A tyrosine on one of the target's helices stands out in this site, an aromatic ring among acidic neighbours. The target is an archaeal ribbon-helix-helix protein of the CopG domain family, and its partner is an 80-residue minibinder. All structures and binding effects here come from computation rather than experiment.

Target sequence: MNMGADVGIVRSTGKVVGAKLTRNEICQINKLVEAGLYLNPSDFIREAVREKLASIKVIEYRDVDCETAKKEVAGYFQMKDEAYASDASTDLQLDYELVCNIMDDLEKEGKMETVE

Starting binder: DSELRLEPVLMTLAYIDAEGRRRRKTFPIFVLTRRTGDRVTRGALIVPAEAYEILQRLPVLSAKYGDHPKPGRRLRRRRQ

Folding the sequences together gives this model.
């Protein structure tokens, strides 16, 4: 591939984020760099961020009003017949606490019952 | 005029594993809450990968974190 003169100037999309580290943390990082395990302190930080992000997951919930959420939960149990509150929360992407409150309401209204 | 708040909590999951065994584990998580006026909602959970797999793929009997009024429970449509 030859993209010489047509590439133009491309600005980096990366951003710099700063954080203060303790003296002990800086000391430990510098020892690892001196030992050759990392190229420089920034290399350690980038790797630590990548490892942390790979070790965590995000479960996002939709921002819907209570009336809409109640209709969706009721519909979910029409389709599933029987399920856990966590199943509804996961499948509908609704906050677990909101789903539980809705299920309490539906049960009080006589539309649903708890399975033991 | 919304406000986002990230709160560290412990989440205890009671679940049924792939072998059908009842298990119970506790995970450190973060809860992202959104406040808009008087309305407070949870916008996200930030969980370890293991907790994510349990929550997404296995039957969860209870998920207790923060001030939750009830353990998870199973419900069905009431017959008429």
């Amino acid at each position: 591939m030859n993209m010489g003169a047509d590439v133009g100037i491309v600005r980096s999309t990366g951003k710099v984020v700063g954080a203060k580290l303790t003296r002990n943390e800086i000391c430990q990082i510098n020892k690892l760099v001196e030992a050759g395990l990392y190229l420089n302190p920034s290399d350690f930080i980038r790797e630590a961020v990548r490892e942390k992000l790979a070790s965590i997951k995000v479960i996002e919930y939709r921002d819907v009003d209570c009336e809409t959420a109640k209709k969706e939960v009721a519909g979910y149990f029409q389709m599933k017949d029987e399920a856990y509150a966590s199943d509804a929360s996961t499948d509908l992407q609704l906050d677990y606490e909101l789903v539980c409150n809705i299920m309490d309401d539906l049960e009080k209204e006589g539309k649903m019952e708890t399975v033991e | 005029d919304s406000e986002l708040r990230l709160e560290p909590v412990l989440m205890t999951l009671a679940y049924i594993d792939a072998e059908g065994r009842r298990r119970r584990k506790t995970f450190p998580i973060f809860v992202l809450t959104r406040r808009t006026g008087d309305r407070v909602t949870r916008g996200a959970l930030i969980v370890p990968a293991e907790a994510y797999e349990i929550l997404q793929r296995l039957p969860v009997l209870s998920a207790k974190y923060g001030d939750h009024p009830k353990p998870g429970r199973r419900l069905r449509r009431r017959r008429q």

One binder strand, around positions 43 to 47, pairs with target Lys57, Ile59 and Tyr61. Another, around positions 70 to 77, passes that helical tyrosine, Tyr96, and pairs with the target strands carrying Ala83 and Glu113. Every mutation is in the binder, and each variant is built on and compared with the running best, initially the starting design.

What does alanine in place of Arg78 do? Predicted binding is essentially unchanged, and the running best stays. Alanine keeps this loop position's backbone hydrogen bond to target Lys111 and its contact with Met112, while trading contact with Gly110 for Lys111. The long, charged side chain appears dispensable.

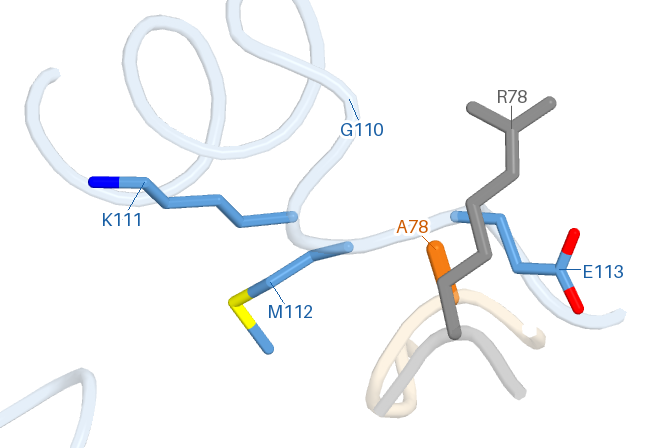
Alanine (orange) in place of binder Arg78 (gray), with target Gly110, Lys111, Met112 and Glu113 in blue. These views use one predicted model apiece and draw its polar contacts as dashes; the description keeps to bonds found in a majority of the models.

How does the binder fare with valine in place of Ala44 and methionine in place of Tyr52? The predicted effect is strongly negative. Ala44, on a strand, only grazes target residues 58 to 61, while the helical Tyr52 rests against target Lys57 and Ile59. The variant has no reliable modelled placement, and neither mutation can be singled out.

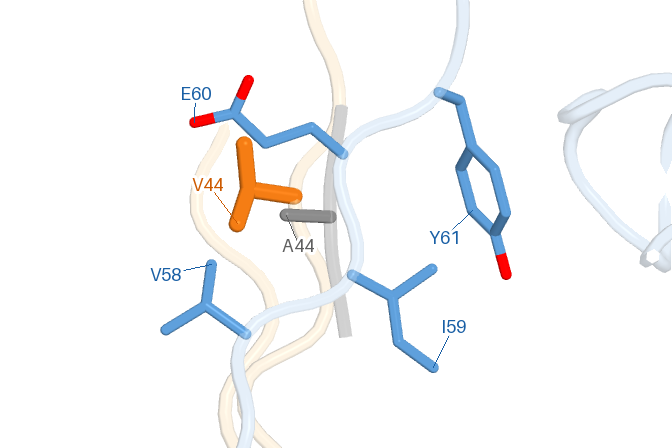
Valine in place of binder Ala44, beside target Val58, Ile59, Glu60 and Tyr61.

What about isoleucine in place of Ala44 with serine in place of Val60? Predicted binding is greatly reduced. The binder's loop residue Val60 normally lies against target Ser86 and hydrogen-bonds to it through the backbone. Serine offers less nonpolar surface and isoleucine adds bulk, but without a trustworthy complex either explanation is conjecture.

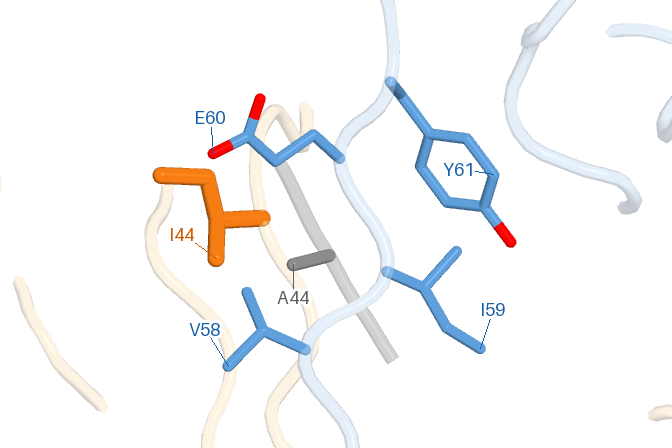
Isoleucine in place of binder Ala44, with target Val58 through Tyr61.

What follows from leucine in place of Ala44 and arginine in place of Pro59? The pair is predicted to diminish binding sharply, leaving the binder's position uncertain. Pro59 sits against target Tyr84, and its ring may also stiffen the binder loop. Since each of these Ala44 mutations has a companion, none shows that position 44 is responsible.

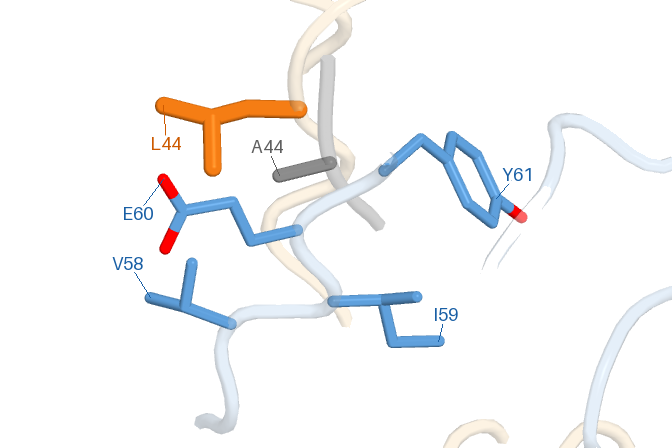
Leucine in place of binder Ala44, alongside target Val58 through Tyr61.

How do glutamate in place of Tyr52 and glutamine in place of Arg77 compare with the originals? Predicted binding is much reduced, with no dependable arrangement to inspect. Arg77 bonds to target Asp81 through its backbone, which glutamine could also do. Losing the aromatic ring against target Lys57 and Ile59 is therefore a plausible cause, though it is not isolated.

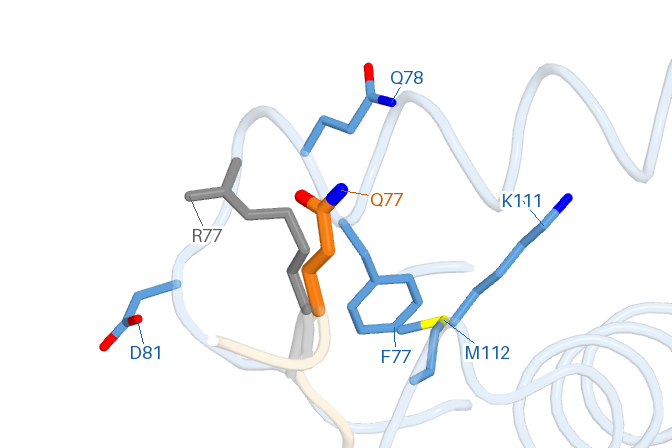
Glutamine in place of binder Arg77, near target Phe77, Gln78 and Asp81.

What happens with methionine in place of Arg39? The predicted effect is about neutral, and the mutation is not kept. This strand position gives up its salt bridge to target Asp63 and finds no lasting replacement. Binder Arg34 pairs with the same aspartate, which may make the loss affordable.

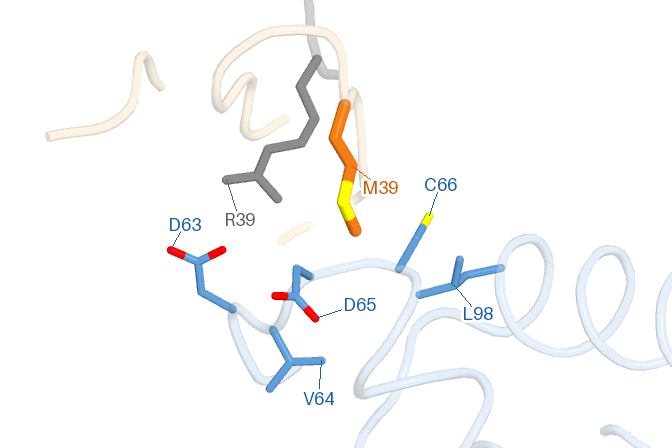
Methionine in place of binder Arg39, near target Asp63, Val64 and Cys66.

And proline in place of Arg34? Predicted binding is reduced, and the complex cannot be modelled with confidence. Proline cannot form the salt bridge to target Asp63, and it also lacks the backbone NH that strands use for pairing. Either lost charge or a distorted strand could be the reason.

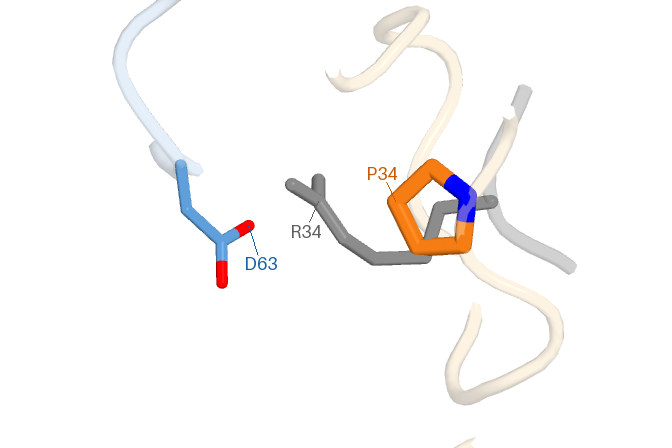
Proline in place of binder Arg34, with target Asp63.

What comes of threonine in place of Leu55 and histidine in place of Arg74? Predicted binding holds about level, so neither is retained. On the binder helix, threonine keeps the backbone bond to target Thr90 but loses touch with Ile59. On the strand, histidine replaces the salt bridge to target Glu82 with a hydrogen bond and still lies against Tyr84 and Val115, apparently an adequate substitute.

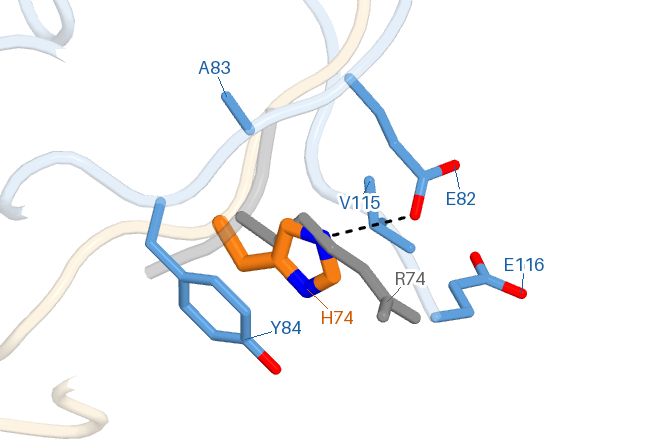
Histidine in place of binder Arg74, among target Glu82, Ala83, Tyr84 and Val115.

How does a variant with aspartate in place of Val60 and proline in place of Leu61 perform? Its predicted effect is negative. The original residues touch target Ser86 and Tyr84, respectively, where a binder loop becomes a strand. Added charge or a constrained backbone may suit this junction poorly, but no credible structure is available to decide.

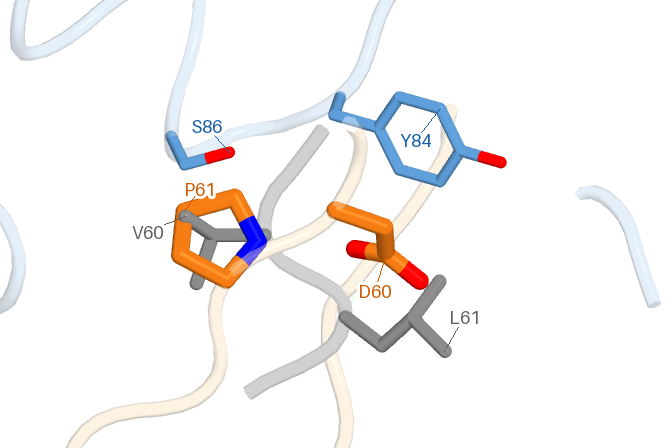
Aspartate and proline in place of binder Val60 and Leu61, with target Tyr84 and Ser86.

What does serine in place of Val47 change? It is predicted to diminish binding severely, and no convincing docking remains. Valine pairs its backbone with target Lys57 and also nestles against that residue. Its branched, nonpolar side chain favors strand geometry, so serine probably weakens both the packing and the strand.

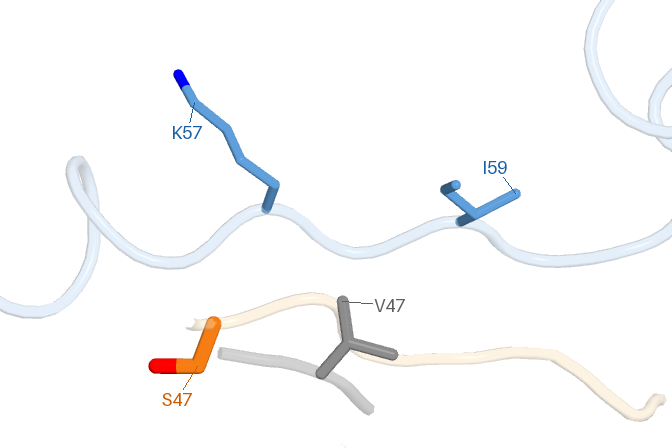
Serine in place of binder Val47, beside target Lys57 and Ile59.

What about leucine in place of Gly43? Predicted binding is improved, and this variant becomes the running best. Leucine preserves the backbone pairing with target Tyr61 and adds side-chain contact with Asp63, perhaps also steadying a strand that glycine leaves flexible. The binder shifts, so that its Val60 rather than Gly72 bonds to target Tyr96, its Leu61 leaves target Tyr84, and its Arg73 loses the salt bridge to target Asp104.

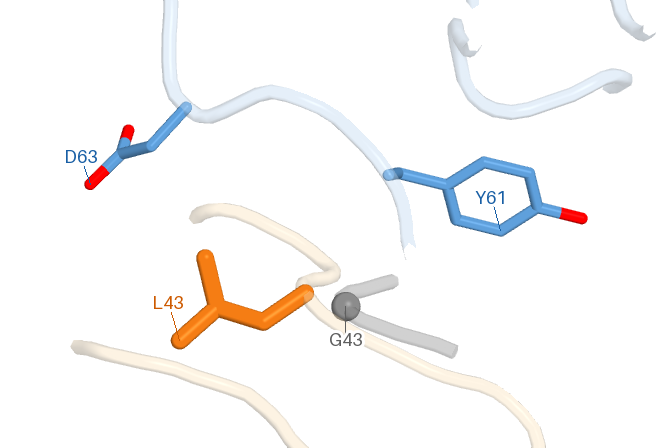
Leucine in place of binder Gly43, with target Tyr61 and Asp63.

How does leucine in place of Ala44 behave as the only mutation to this running best? Predicted binding is roughly unchanged, and alanine stays. Leucine reaches target Val58 and Glu60, which alanine hardly meets, and the binder shifts without net benefit. This tolerance suggests that losing Pro59 hurt the earlier pair, although the background now differs.

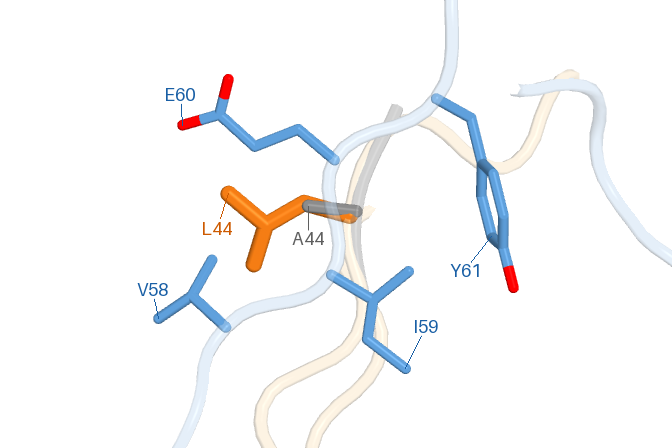
Leucine in place of binder Ala44, next to target Val58, Ile59, Glu60 and Tyr61.

What results from isoleucine in place of Ala63 and lysine in place of Arg73? Together they are predicted to boost binding, and both are carried forward. Isoleucine offers target Tyr96 a larger nonpolar partner. Arg73 has no stable contact in the running best, whereas lysine, in a repositioned binder, pairs its backbone with target Ala85 and forms salt bridges to Asp104 and Glu107. Either strand mutation, or both, could account for the gain.

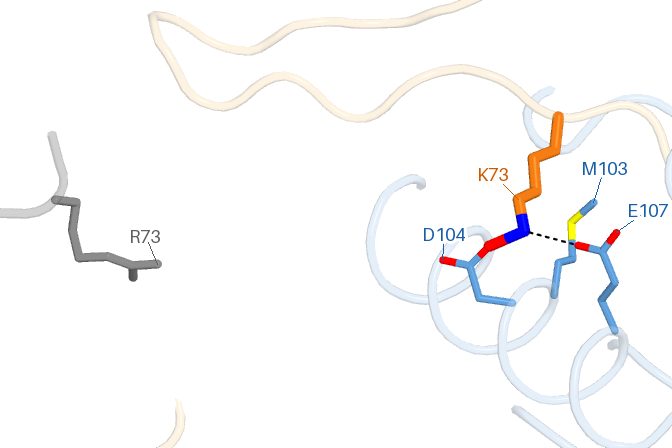
Lysine in place of binder Arg73, with the old binder laid onto the new pose, near target Met103, Asp104 and Glu107.

What happens with isoleucine in place of Lys70? The predicted effect is positive, giving a new running best. This strand position gives up hydrogen bonds to target Tyr96 and Asn101 and a salt bridge to Asp104, yet stays against Tyr96, Glu97 and Cys100. Binder His68 also gains a hydrogen bond to target Glu97. A compact nonpolar side chain seems to suit this face of the target helix better than a flexible, charged one.

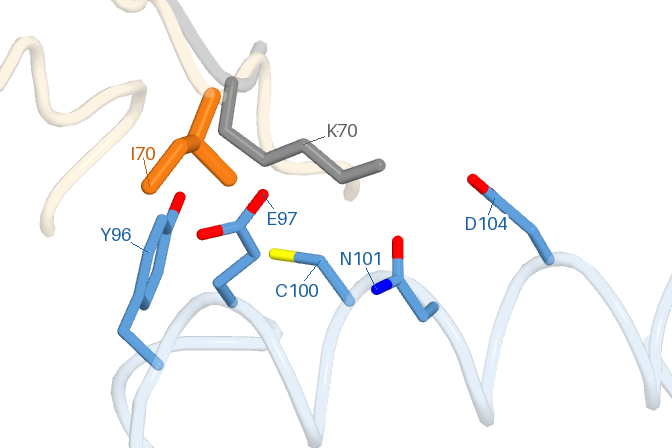
Isoleucine in place of binder Lys70, with target Tyr96, Glu97, Cys100, Asn101 and Asp104.

How do glutamine in place of Pro48 and valine in place of Pro71 fare? Predicted binding is improved, and both join the running best. Before and after, position 48 only brushes target Ser55, and position 71 scarcely reaches target Tyr96 and Cys100, so their own contacts do not explain the result. Removing prolines may relax the strands, which would fit the new backbone hydrogen bonds from binder Val60 and Leu61 to target Tyr96.

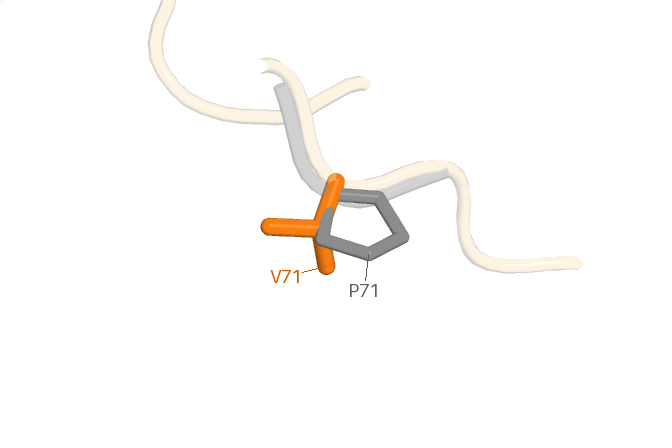
Valine in place of binder Pro71, with no target residue close enough to draw.

What do arginine in place of Leu45 and leucine in place of Ile46 bring? The pair is predicted to diminish binding and is dropped. Arginine keeps the strand pairing with target Ile59 and adds a hydrogen bond to Tyr61, while leucine settles against target Val58. However, binder Val47 loses its packing against target Lys57, and binder Val60 and Leu61 lose contacts with target Tyr96. Those losses may outweigh the local gains.

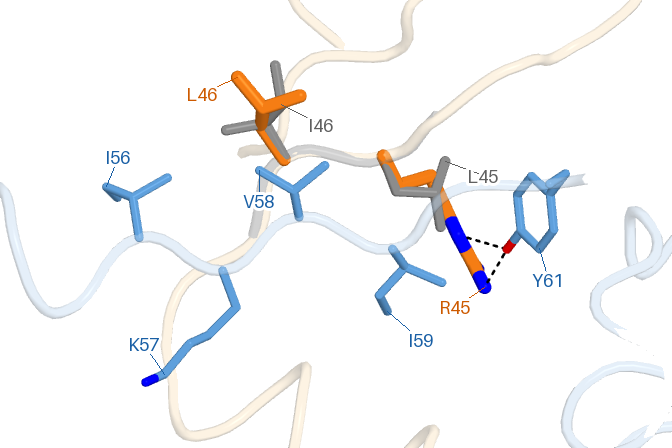
Arginine and leucine in place of binder Leu45 and Ile46, along target Lys57, Val58, Ile59 and Tyr61.

What does valine in place of Arg22 do? Predicted binding stays about the same, and the running best stands. Neither side chain at this strand position makes lasting contact with the target, which probably explains the indifference.

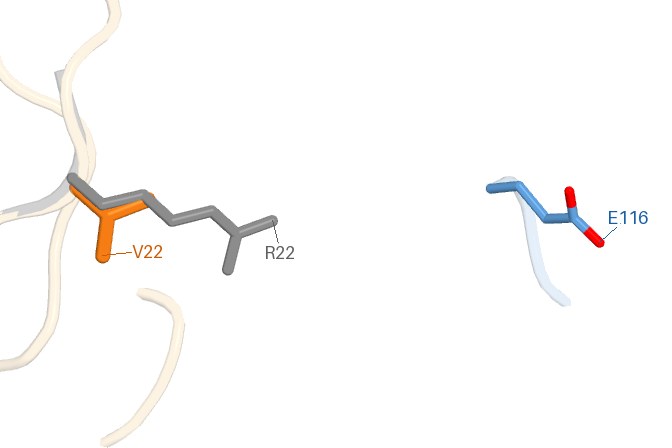
Valine in place of binder Arg22, with target Glu116.

The best design overall carries Leu43, Gln48, Ile63, Ile70, Val71 and Lys73. Its interface is modelled with confidence, and its predicted binding is greatly improved over the start.

Final binder: DSELRLEPVLMTLAYIDAEGRRRRKTFPIFVLTRRTGDRVTRLALIVQAEAYEILQRLPVLSIKYGDHPIVGKRLRRRRQ

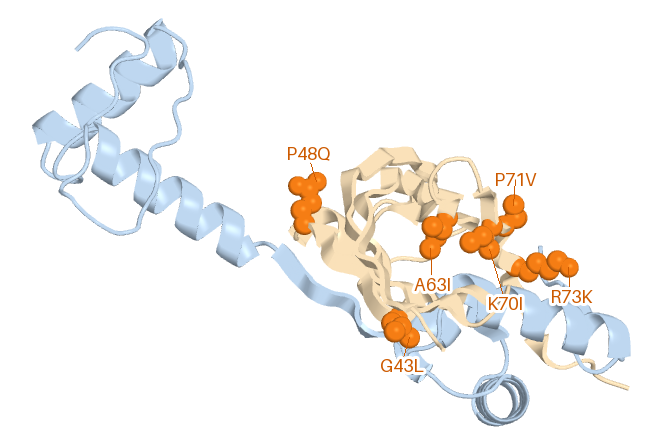
The whole final complex, with the target pale blue, the binder pale orange and side chains that differ from the start as orange spheres.

The predictions favor a binder that pairs its backbone with the target's strands and supports that pairing with nonpolar side chains. Along target residues 57 to 63, this means binder Leu43, Leu45 and Val47, with the aromatic Tyr52 alongside. Around target Tyr84 and Tyr96, it means binder Pro59, Val60, Leu61, Ile63 and Ile70. Positive charge fits where it meets acid, with binder Lys73 facing target Asp104 and Glu107, and binder Arg34 facing target Asp63. Binder positions 73 to 78 supply further backbone pairing, with some side-chain freedom at 74 and 78.

The predictions disfavor a small polar residue at binder position 47 and proline at 34. Paired mutations suggest, less firmly, avoiding other strand prolines, replacement of Tyr52, and charge at 45, 59 or 60. Extra contacts alone are no promise of stronger predicted binding, so each mutation is best judged by what it does across the whole interface.